# Mutating a nanobody against a DUF4440 protein from Coxiella burnetii

The target is a DUF4440 domain-containing protein from Coxiella burnetii.

Target sequence: MDSLFKKIFENEKKLLDPKNYLDEITELLADDFIEIGSSGHVYYRNDVIFQLSNLNIQEIKILNFEAKLVEKNIVLVLYKAEKKISNSNVTQISFRSSLWKRVKGTWKIIFHQGTLET

Starting nanobody, numbered sequentially like the target: EVQLVESGGGLVQAGGSLRLSCAASGFTIAYDGMTWYRQAPGKEREWVAAIDSGGSTVYADSVKGRFTISRDNSKNTVYLQMNSLKPEDTAVYYCNVEPDETLIANNSYWGQGTQVTVSS

Folding the sequences together gives this model.
């Protein structure tokens, strides 16, 4: 895996495990960050920061991670996220897409979207 | 600390009514789907009713017309109004949040359940 893509992968993992990386999460989010949930609702950076105050997040596993350099300062990320439903043997899969942009020498996430696998 | 707490269960005669509550604490449910499930002893957990973040509802055929799910986001609470109860409705009732799938995604959470017993 390309060294840039390894860095992007590790940063995506931190965002999905936020209670272990609270100090870093705010630095990874671009000022203009937007995401769309599987509900179709649009969330902004401040919504994400609010969520960090109220965390109780179980482990999420990244599957099938793909990254493409679509322009010299923009990386498209695609993967599946697997999480376990509490009190059951059932796992839930969502398809995720992210856009990462290099801003003043650092890579920040500018967009994320999740959809449920049916 | 994140919790879902169900309440309002009890013993009721057939034909009676109960209102279950599912109160969330430690997070806001405004953008999440909320679902009631039930499990009778020795049976698999079965889906009962769901309400999405926009207030749209869907019901299992066995409860349609008798049960109503609703939400009050100002109280961070979901309700299940159960009317015309039958002995076959006897079960532990669980609420479950199906969080929106976002970057800092919450887990799916389950409460501890509340017992509903319908006597003939």
């Amino acid at each position: 895996m390309d060294s840039l893509f390894k860095k992007i992968f590790e940063n995506e993992k931190k965002l999905l495990d936020p209670k272990n990386y609270l100090d870093e999460i705010t630095e990874l989010l671009a000022d203009d960050f937007i995401e769309i949930g599987s509900s179709g609702h649009v969330y902004y950076r401040n919504d994400v920061i609010f969520q960090l105050s109220n965390l109780n997040i179980q482990e999420i596993k990244i599957l099938n991670f793909e990254a493409k350099l679509v322009e010299k300062n923009i990386v498209l990320v695609l993967y599946k996220a697997e999480k376990k439903i509490s009190n059951s043997n059932v796992t839930q899969i969502s398809f995720r897409s992210s856009l990462w942009k290099r801003v003043k020498g650092t890579w920040k996430i500018i967009f994320h979207q999740g959809t449920l696998e049916t | 600390e994140v919790q879902l707490v169900e309440s309002g269960g009890g013993l009721v005669q057939a034909g009676g009514s109960l209102r279950l509550s599912c109160a969330a604490s430690g997070f806001t449910i405004a953008y999440d789907g909320m679902t009631w499930y039930r499990q009778a002893p020795g049976k698999e957990r079965e889906w009962v009713a769901a309400i999405d973040s926009g207030g749209s509802t869907v019901y299992a055929d066995s409860v349609k017309g008798r049960f109503t799910i609703s939400r009050d986001n100002s109280k961070n609470t979901v309700y299940l109004q159960m009317n015309s109860l039958k002995p076959e409705d006897t079960a532990v009732y669980y609420c479950n949040v199906e969080p929106d799938e976002t970057l800092i995604a919450n887990n799916s959470y389950w409460g501890q359940g509340t017992q509903v017993t319908v006597s003939s």

Every structure and every effect on binding described here comes from a computer prediction, and none has been measured.

## Glu101Leu/Leu103Met/Asn107Trp

This set of CDR3 mutations is predicted to be advantageous and becomes the current lead. Glu101 forms salt bridges with target Lys83 and Arg96. Leu101 gives these up but keeps the backbone hydrogen bond to target Ser38 and adds packing against Arg96 and Thr115, which suggests that a nonpolar side chain suits the site.

Met103 stays against target Leu15, Leu16 and His112, trading Phe33 for Glu12. Trp107 packs on target Asn56, whose backbone Asn107 hydrogen-bonded. Although the binder's Thr102 loses its backbone bond to target Arg96, the combination comes out ahead, and no single mutation can take the credit.

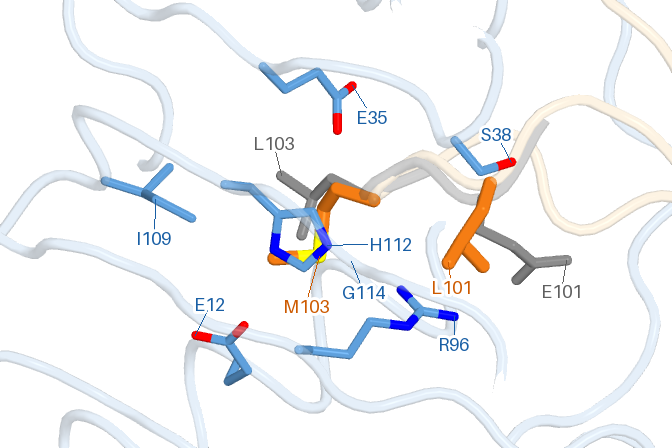
Glu101Leu and Leu103Met near target Glu35, Ser38, Arg96 and His112, with old side chains gray, new ones orange and target residues blue. The close-ups each come from a single predicted structure, whose polar contacts are dashed; a bond that most other predictions lack is treated as absent in the text.

## Met103Pro/Trp107Gly

These mutations are expected to hurt badly, and the model cannot place the mutant reliably. Proline lacks the backbone NH with which position 103 probably bonds to target Glu35, while glycine removes the ring lying against target Asn56. Either loss could matter.

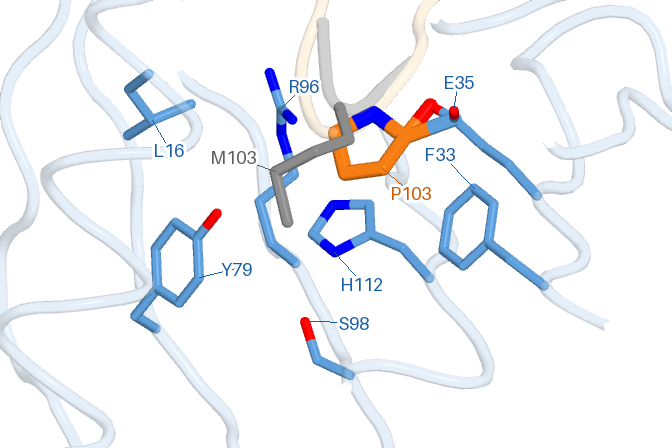
Met103Pro near target Leu16, Phe33, Glu35 and His112.

## Leu101Asn/Met103Pro

The prediction for this pair is severely damaging, again without a dependable binding mode. Besides the proline, it puts a small polar amide where Leu101 packs against target Ser94, Gly114 and Leu116. Asparagine offers neither leucine's nonpolar surface nor the original glutamate's charge.

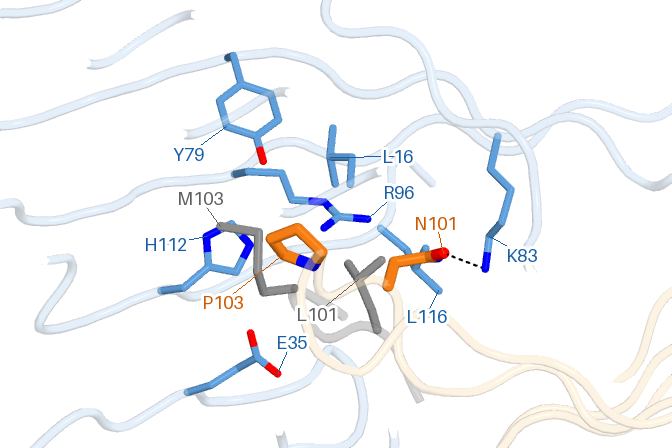
Leu101Asn and Met103Pro near target Glu35, Lys83, Arg96 and Leu116.

## Tyr31Phe/Asp100Leu

Changing these two residues is predicted to be very damaging and leaves the docking uncertain. Tyr31, in CDR1, rests on target His41, and phenylalanine keeps its ring. Asp100Leu is the likelier cause: the CDR3 aspartate hydrogen-bonds to target Ser38, Ser39 and Tyr43, including the backbone of both serines, and a leucine side chain cannot accept such bonds.

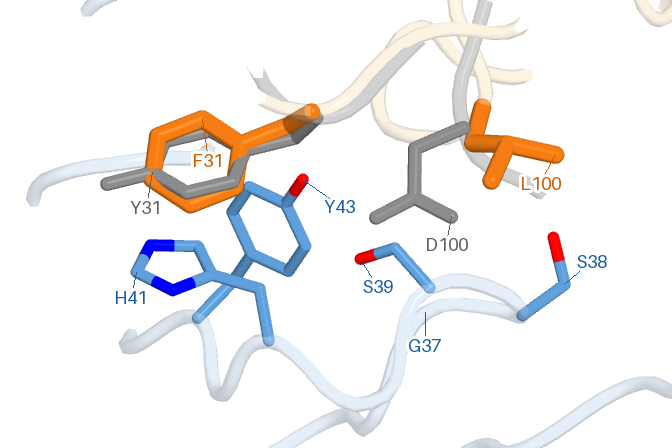
Asp100Leu and Tyr31Phe, laid onto the earlier design's pose, near target Ser38, Ser39, His41 and Tyr43.

## Met103Leu/Asn106Arg

This pair is expected to help, and both mutations are carried forward. The restored Leu103 packs on target Leu15, Phe33 and His112 and keeps the backbone bond to Glu35. Further along CDR3, Asn106 touches target Ile60, whereas the longer Arg106 lies against Gln51. The gain could come from leucine's branched shape, arginine's reach or both.

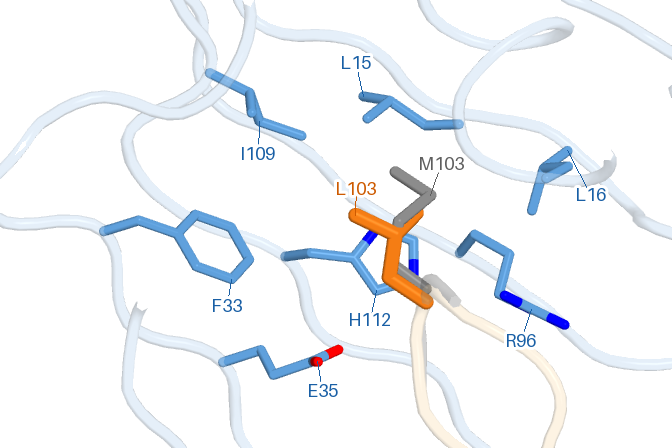
Met103Leu among target Leu15, Leu16, Phe33 and His112.

## Tyr31Leu/Leu103Gln/Tyr109Gly

A large loss of binding is predicted here, and no convincing complex emerges. The mutant removes the aromatic ring beside target His41 and places a polar amide against target Leu15 and Phe33. Tyr109, in CDR3, has no consistent contact in the current lead, though glycine could make the loop more flexible.

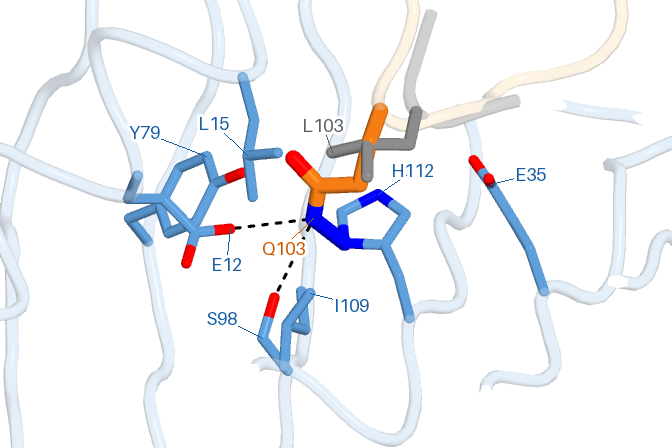
Leu103Gln near target Glu12, Leu15, Glu35 and His112.

## Tyr31Leu/Leu101Asn

This combination is also expected to hurt greatly, with no reliable placement on the target. Leu31 may cover target His41 less well than a flat ring, and Asn101 would reduce the nonpolar packing against target Gly114 and Leu116. Neither mutation is tested alone, so their shares remain unknown.

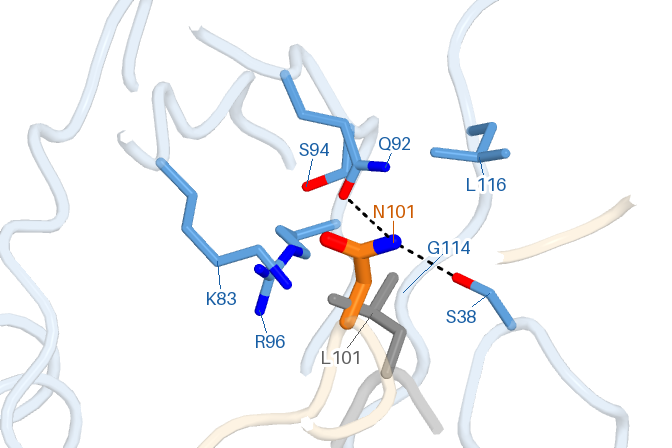
Leu101Asn near target Ser38, Ser94, Gly114 and Leu116.

## Gly33Ala

On its own, Gly33Ala is predicted to be advantageous, and it joins the current lead. Neither residue at this CDR1 position makes steady contact with the target, yet the contacts of CDR3 change. The binder's Ile104 gains packing on target Ile57, Ala105 forms a backbone-to-backbone hydrogen bond with target Gln58, and Arg106 reaches target Asn56. Leu101 loses its packing on target Arg96.

The benefit appears to be indirect. Alanine restricts the backbone more than glycine, and its methyl group may help support CDR3 in a useful conformation.

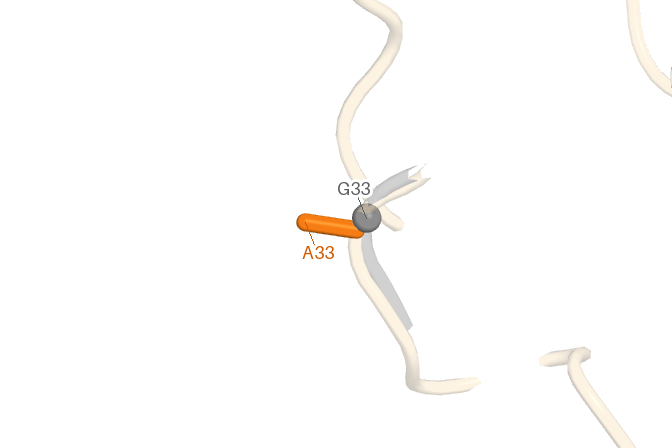
Gly33Ala, with no target residue close enough to be drawn.

## Leu101Glu/Ala105Leu/Trp107Asn

These mutations are predicted to be highly damaging, and the model finds no pose it can trust. Glu101 and Asn107 both occur in the starting design, which does dock, so suspicion falls partly on Leu105. Its bulk may crowd the spot where Ala105 touches target Ile60 and bonds to Gln58. The mutant also gives up Trp107, which now spreads across target Asn56, Gln58, Lys84 and Ser86.

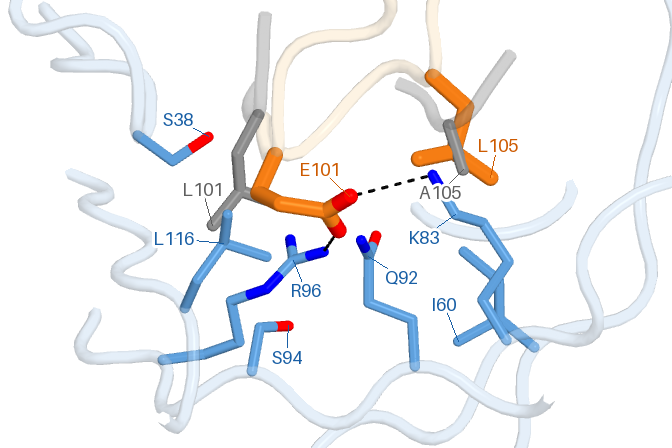
Leu101Glu and Ala105Leu near target Ser38, Ile60, Lys83 and Arg96.

## Leu101Glu/Leu103His/Tyr109Gly

The model expects this trio to hurt considerably, although it still docks. Glu101 recovers the salt bridges to target Lys83 and Arg96 but loses packing on Ser94, Gly114 and Thr115. His103 stays against target Leu15 and His112 and adds a hydrogen bond to Glu35. Gly109 loses the hydrogen bond and packing that Tyr109 now has with target Asn56.

Elsewhere, the binder's Glu98 loses its salt bridge to target Lys83, and Tyr31 shifts from target His41 to Phe50. Arg106 and Trp107 gain hydrogen bonds to target Gln51 and Ser86. New polar contacts need not improve a design, perhaps because burying polar groups costs them their bonds to water.

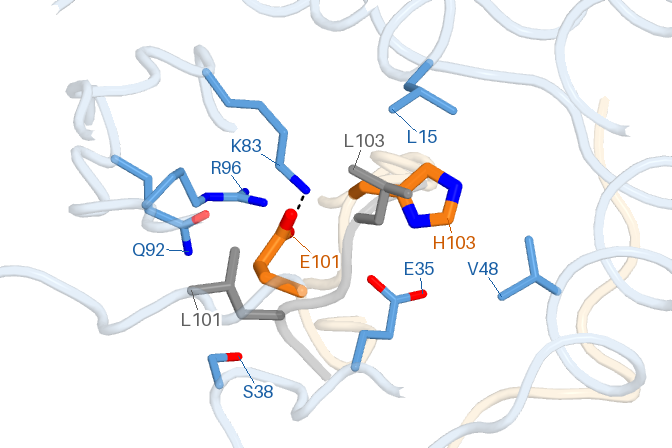
Leu101Glu and Leu103His near target Leu15, Glu35, Lys83 and Arg96.

## Gly26Ser/Glu98Trp/Leu101Trp

Severe damage is predicted for this mutant, whose position on the target is unresolved. Trp98 cannot replace Glu98's salt bridge to target Lys83, and Trp101 may be too large for the space between target Ser38 and Leu116. Gly26, in CDR1, has no regular contact to lose.

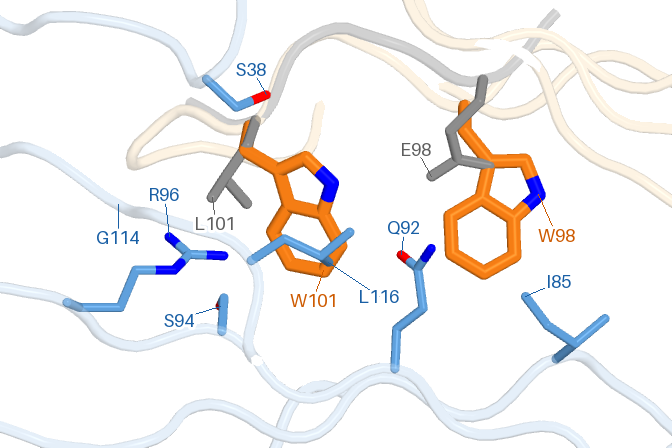
Leu101Trp and Glu98Trp near target Ser38, Ile85, Arg96 and Leu116.

## Leu103Gln/Trp107His

Together, these mutations are expected to hurt substantially. Gln103 retains leucine's contacts and adds a hydrogen bond to target His112, but it puts a polar group beside the nonpolar Leu15. His107 moves to target Gln51 and Asn54, abandoning tryptophan's backbone bonds to Asn56 and its broad packing. The binder's Arg106 also leaves target Asn56. Both the polarity at 103 and this rearrangement may contribute.

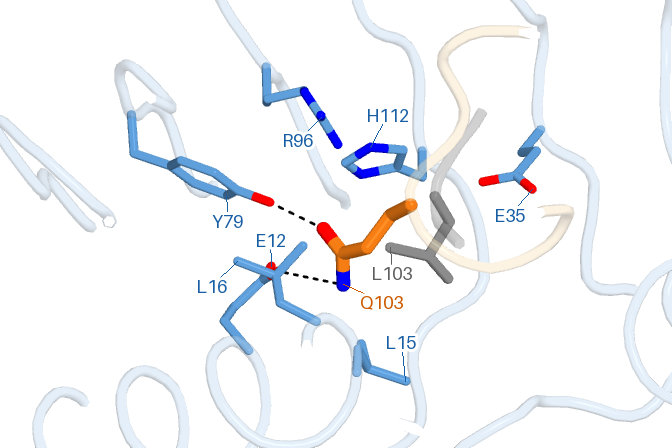
Leu103Gln near target Leu15, Leu16, Glu35 and His112.

## Tyr31Pro/Asp100Arg/Ala105Met

This mutant is predicted to be strongly damaging and yields no credible pose. Arginine puts a long, positive hydrogen-bond donor where Asp100 is a compact acceptor for target Ser38, Ser39 and Tyr43. Pro31 removes the ring against target His41, and Met105 adds bulk beside target Gln58 and Ile60.

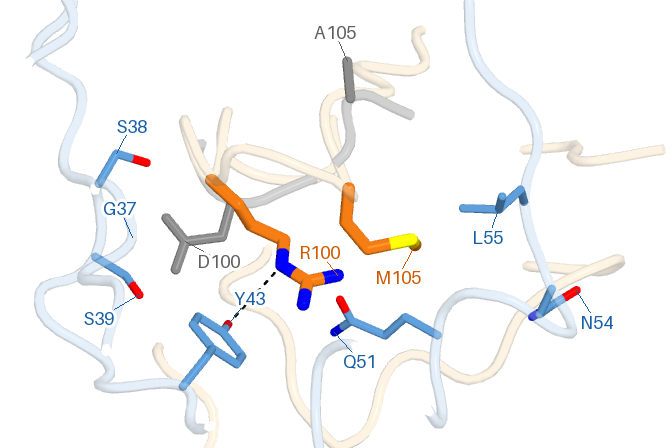
Asp100Arg and Ala105Met near target Ser38, Ser39, Tyr43 and Leu55.

## Ser53Ala/Asp100His/Tyr109Arg

Predicted binding suffers heavily with these mutations, and the docking is again unreliable. Ser53, in CDR2, only grazes target Ser39, so the other changes look more consequential. Histidine can form hydrogen bonds but probably cannot copy the geometry of Asp100's carboxylate, and Arg109 replaces the ring against target Asn56.

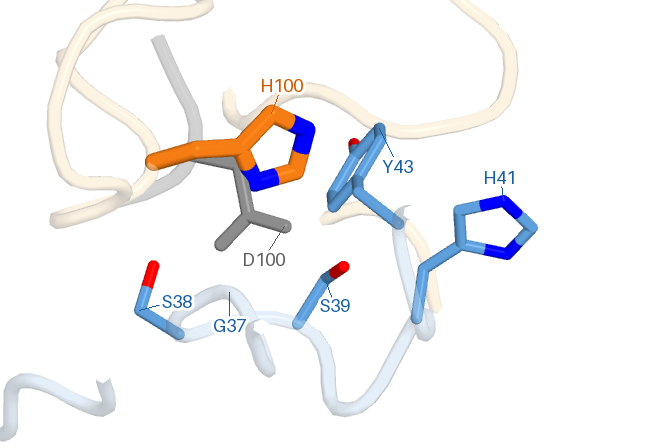
Asp100His near target Gly37, Ser38, Ser39 and Tyr43.

## Ser53Asp/Tyr109His

The pair is predicted to be markedly damaging. Asp53 brushes target Ser39 just as serine does, while His109 fails to keep tyrosine's hydrogen bond and packing with target Asn56. The binder's Leu101 regains target Arg96, but Glu98, Ile104 and Ala105 lose their links to target Lys83, Ile57 and Gln58, respectively. Losses so widely spread suggest that CDR3 sits less well.

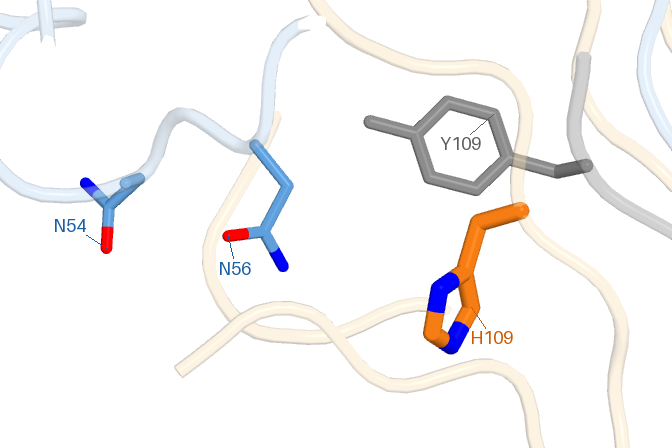
Tyr109His near target Asn54 and Asn56.

## Gly26Ile/Trp107Lys

Making these mutations is expected to help, and both enter the current lead. Ile26 only skims target Phe50, but its CDR1 neighbor Phe27 now packs on target Leu55. Lys107 keeps the backbone-to-backbone bond with target Asn56 and packs along Asn56, Ile57 and Gln58, presumably using its long hydrocarbon stem. The binder's Arg106 moves from target Asn56 to Gln51 and Leu55.

The predicted gain comes even though Lys107 lies near the like-charged target Lys19. Extra packing around target Leu55 may outweigh that repulsion, but the effects of the two mutations cannot be separated.

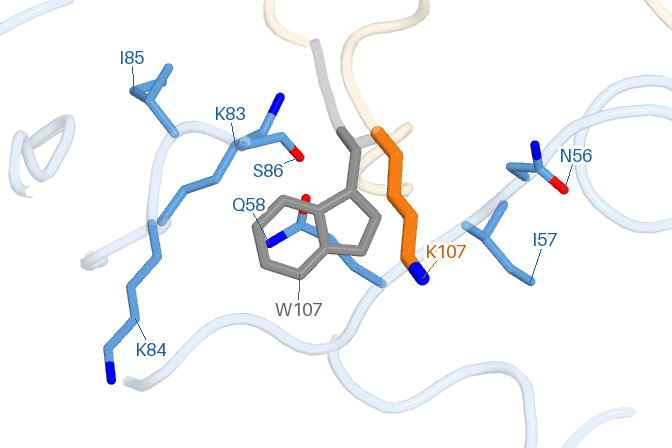
Trp107Lys near target Asn56, Ile57, Gln58 and Ser86.

## Pro99Ile/Thr102Tyr/Leu103Asp

These CDR3 mutations are expected to hurt severely, leaving no well-defined complex. Asp103 would bring a negative charge against target Leu15 and Phe33, close to the acidic Glu35. Tyr102 may overfill threonine's place against target Glu35 and Tyr43. Pro99 has only a faint contact with target Lys83, but its rigidity may shape the loop.

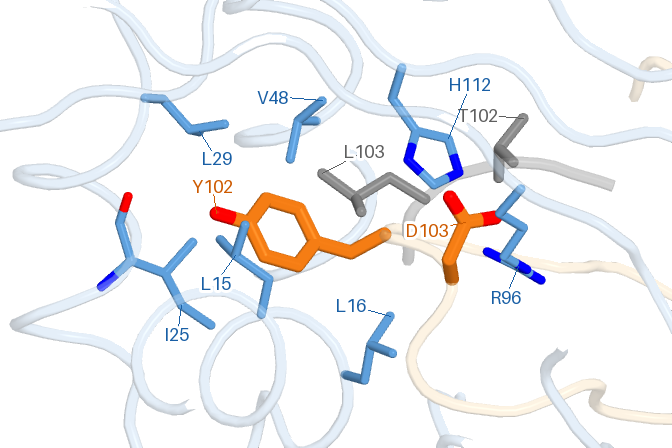
Leu103Asp and Thr102Tyr, laid onto the earlier design's pose, near target Leu15, Leu16, Arg96 and His112.

## Val58Gly

This single CDR2 mutation is predicted to be damaging, though less drastically. Neither valine nor glycine holds a contact with the target. Even so, the binder's Phe27, Ile104 and Ala105 lose their contacts with target Leu55, Ile57 and Gln58, while Lys107 and Tyr109 gain hydrogen bonds to target Asn54. Direct contacts at the mutated site do not explain this; valine may support the nanobody's own structure.

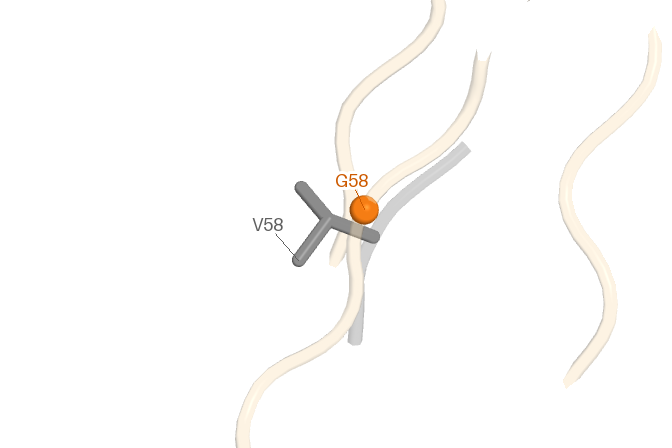
Val58Gly, with no target residue near enough to be drawn.

## Tyr31Lys/Asp100Lys/Leu103Pro

The outcome is predicted to be very damaging, with no trustworthy pose. Lys31 removes the ring against target His41, and Lys100 reverses the charge facing target Ser38 and Ser39. Pro103 probably sacrifices the backbone bond to target Glu35 along with leucine's packing.

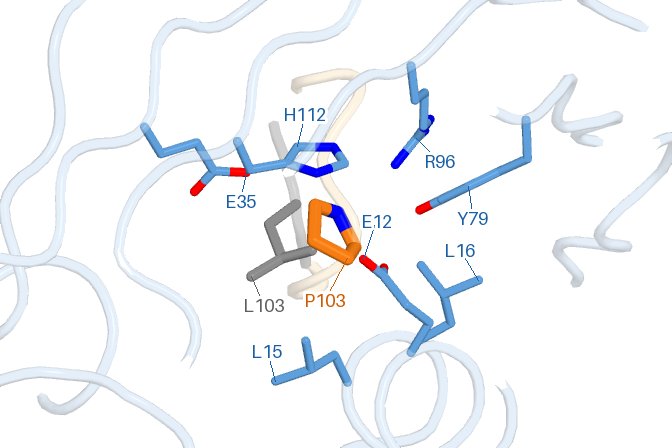
Leu103Pro near target Leu15, Leu16, Glu35 and His112.

## The resulting design

The best design is the lead reached with Gly26Ile/Trp107Lys. Relative to the start it carries Gly26Ile/Gly33Ala/Glu101Leu/Asn106Arg/Asn107Lys. Its interface is modelled with confidence, and it is predicted to bind far better than the starting nanobody.

Final sequence: EVQLVESGGGLVQAGGSLRLSCAASIFTIAYDAMTWYRQAPGKEREWVAAIDSGGSTVYADSVKGRFTISRDNSKNTVYLQMNSLKPEDTAVYYCNVEPDLTLIARKSYWGQGTQVTVSS

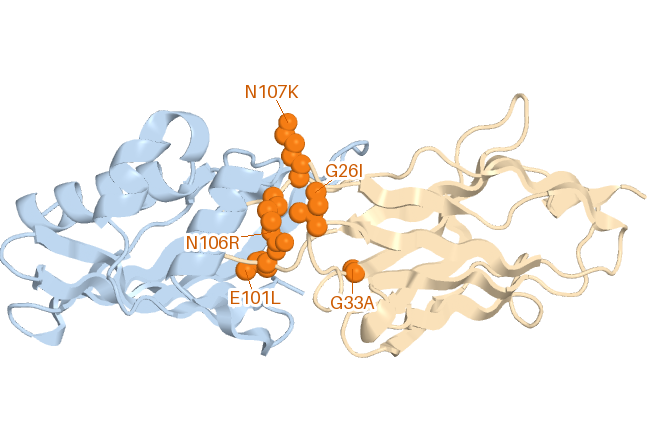
The whole final complex, with the target pale blue, the binder pale orange and side chains that differ from the start as orange spheres.

## What this target wants from a binder

The predictions favor an interface carried mainly by CDR3. Asp100 supplies a compact acceptor for target Ser38, Ser39 and Tyr43, and Glu98 pairs with target Lys83. Medium-sized nonpolar side chains suit position 101, against target Gly114 and Leu116, and position 103, against target Leu15, Phe33 and His112. Leucine fills both in the best design. Between them, Thr102 fits against target Glu35 and Tyr43, and beyond them Ile104 covers target Pro18, Val48, Leu52 and Ile57.

Next, the predictions favor a small Ala105 and long side chains at 106 and 107, lying along target residues 55 to 58, with backbone bonds from Ala105 to target Gln58 and Lys107 to target Asn56. In CDR1, Phe27 and Tyr31 provide rings against target Leu55 and His41. Ala33 and Val58 of the binder are preferred over glycine despite making no steady contact.

The changes to avoid are replacing Asp100 or Tyr31, putting proline or polar residues at 103, using asparagine or tryptophan at 101, and enlarging 105. These occur only alongside other mutations, so each warning is an inference from combinations that the predictions strongly disfavor.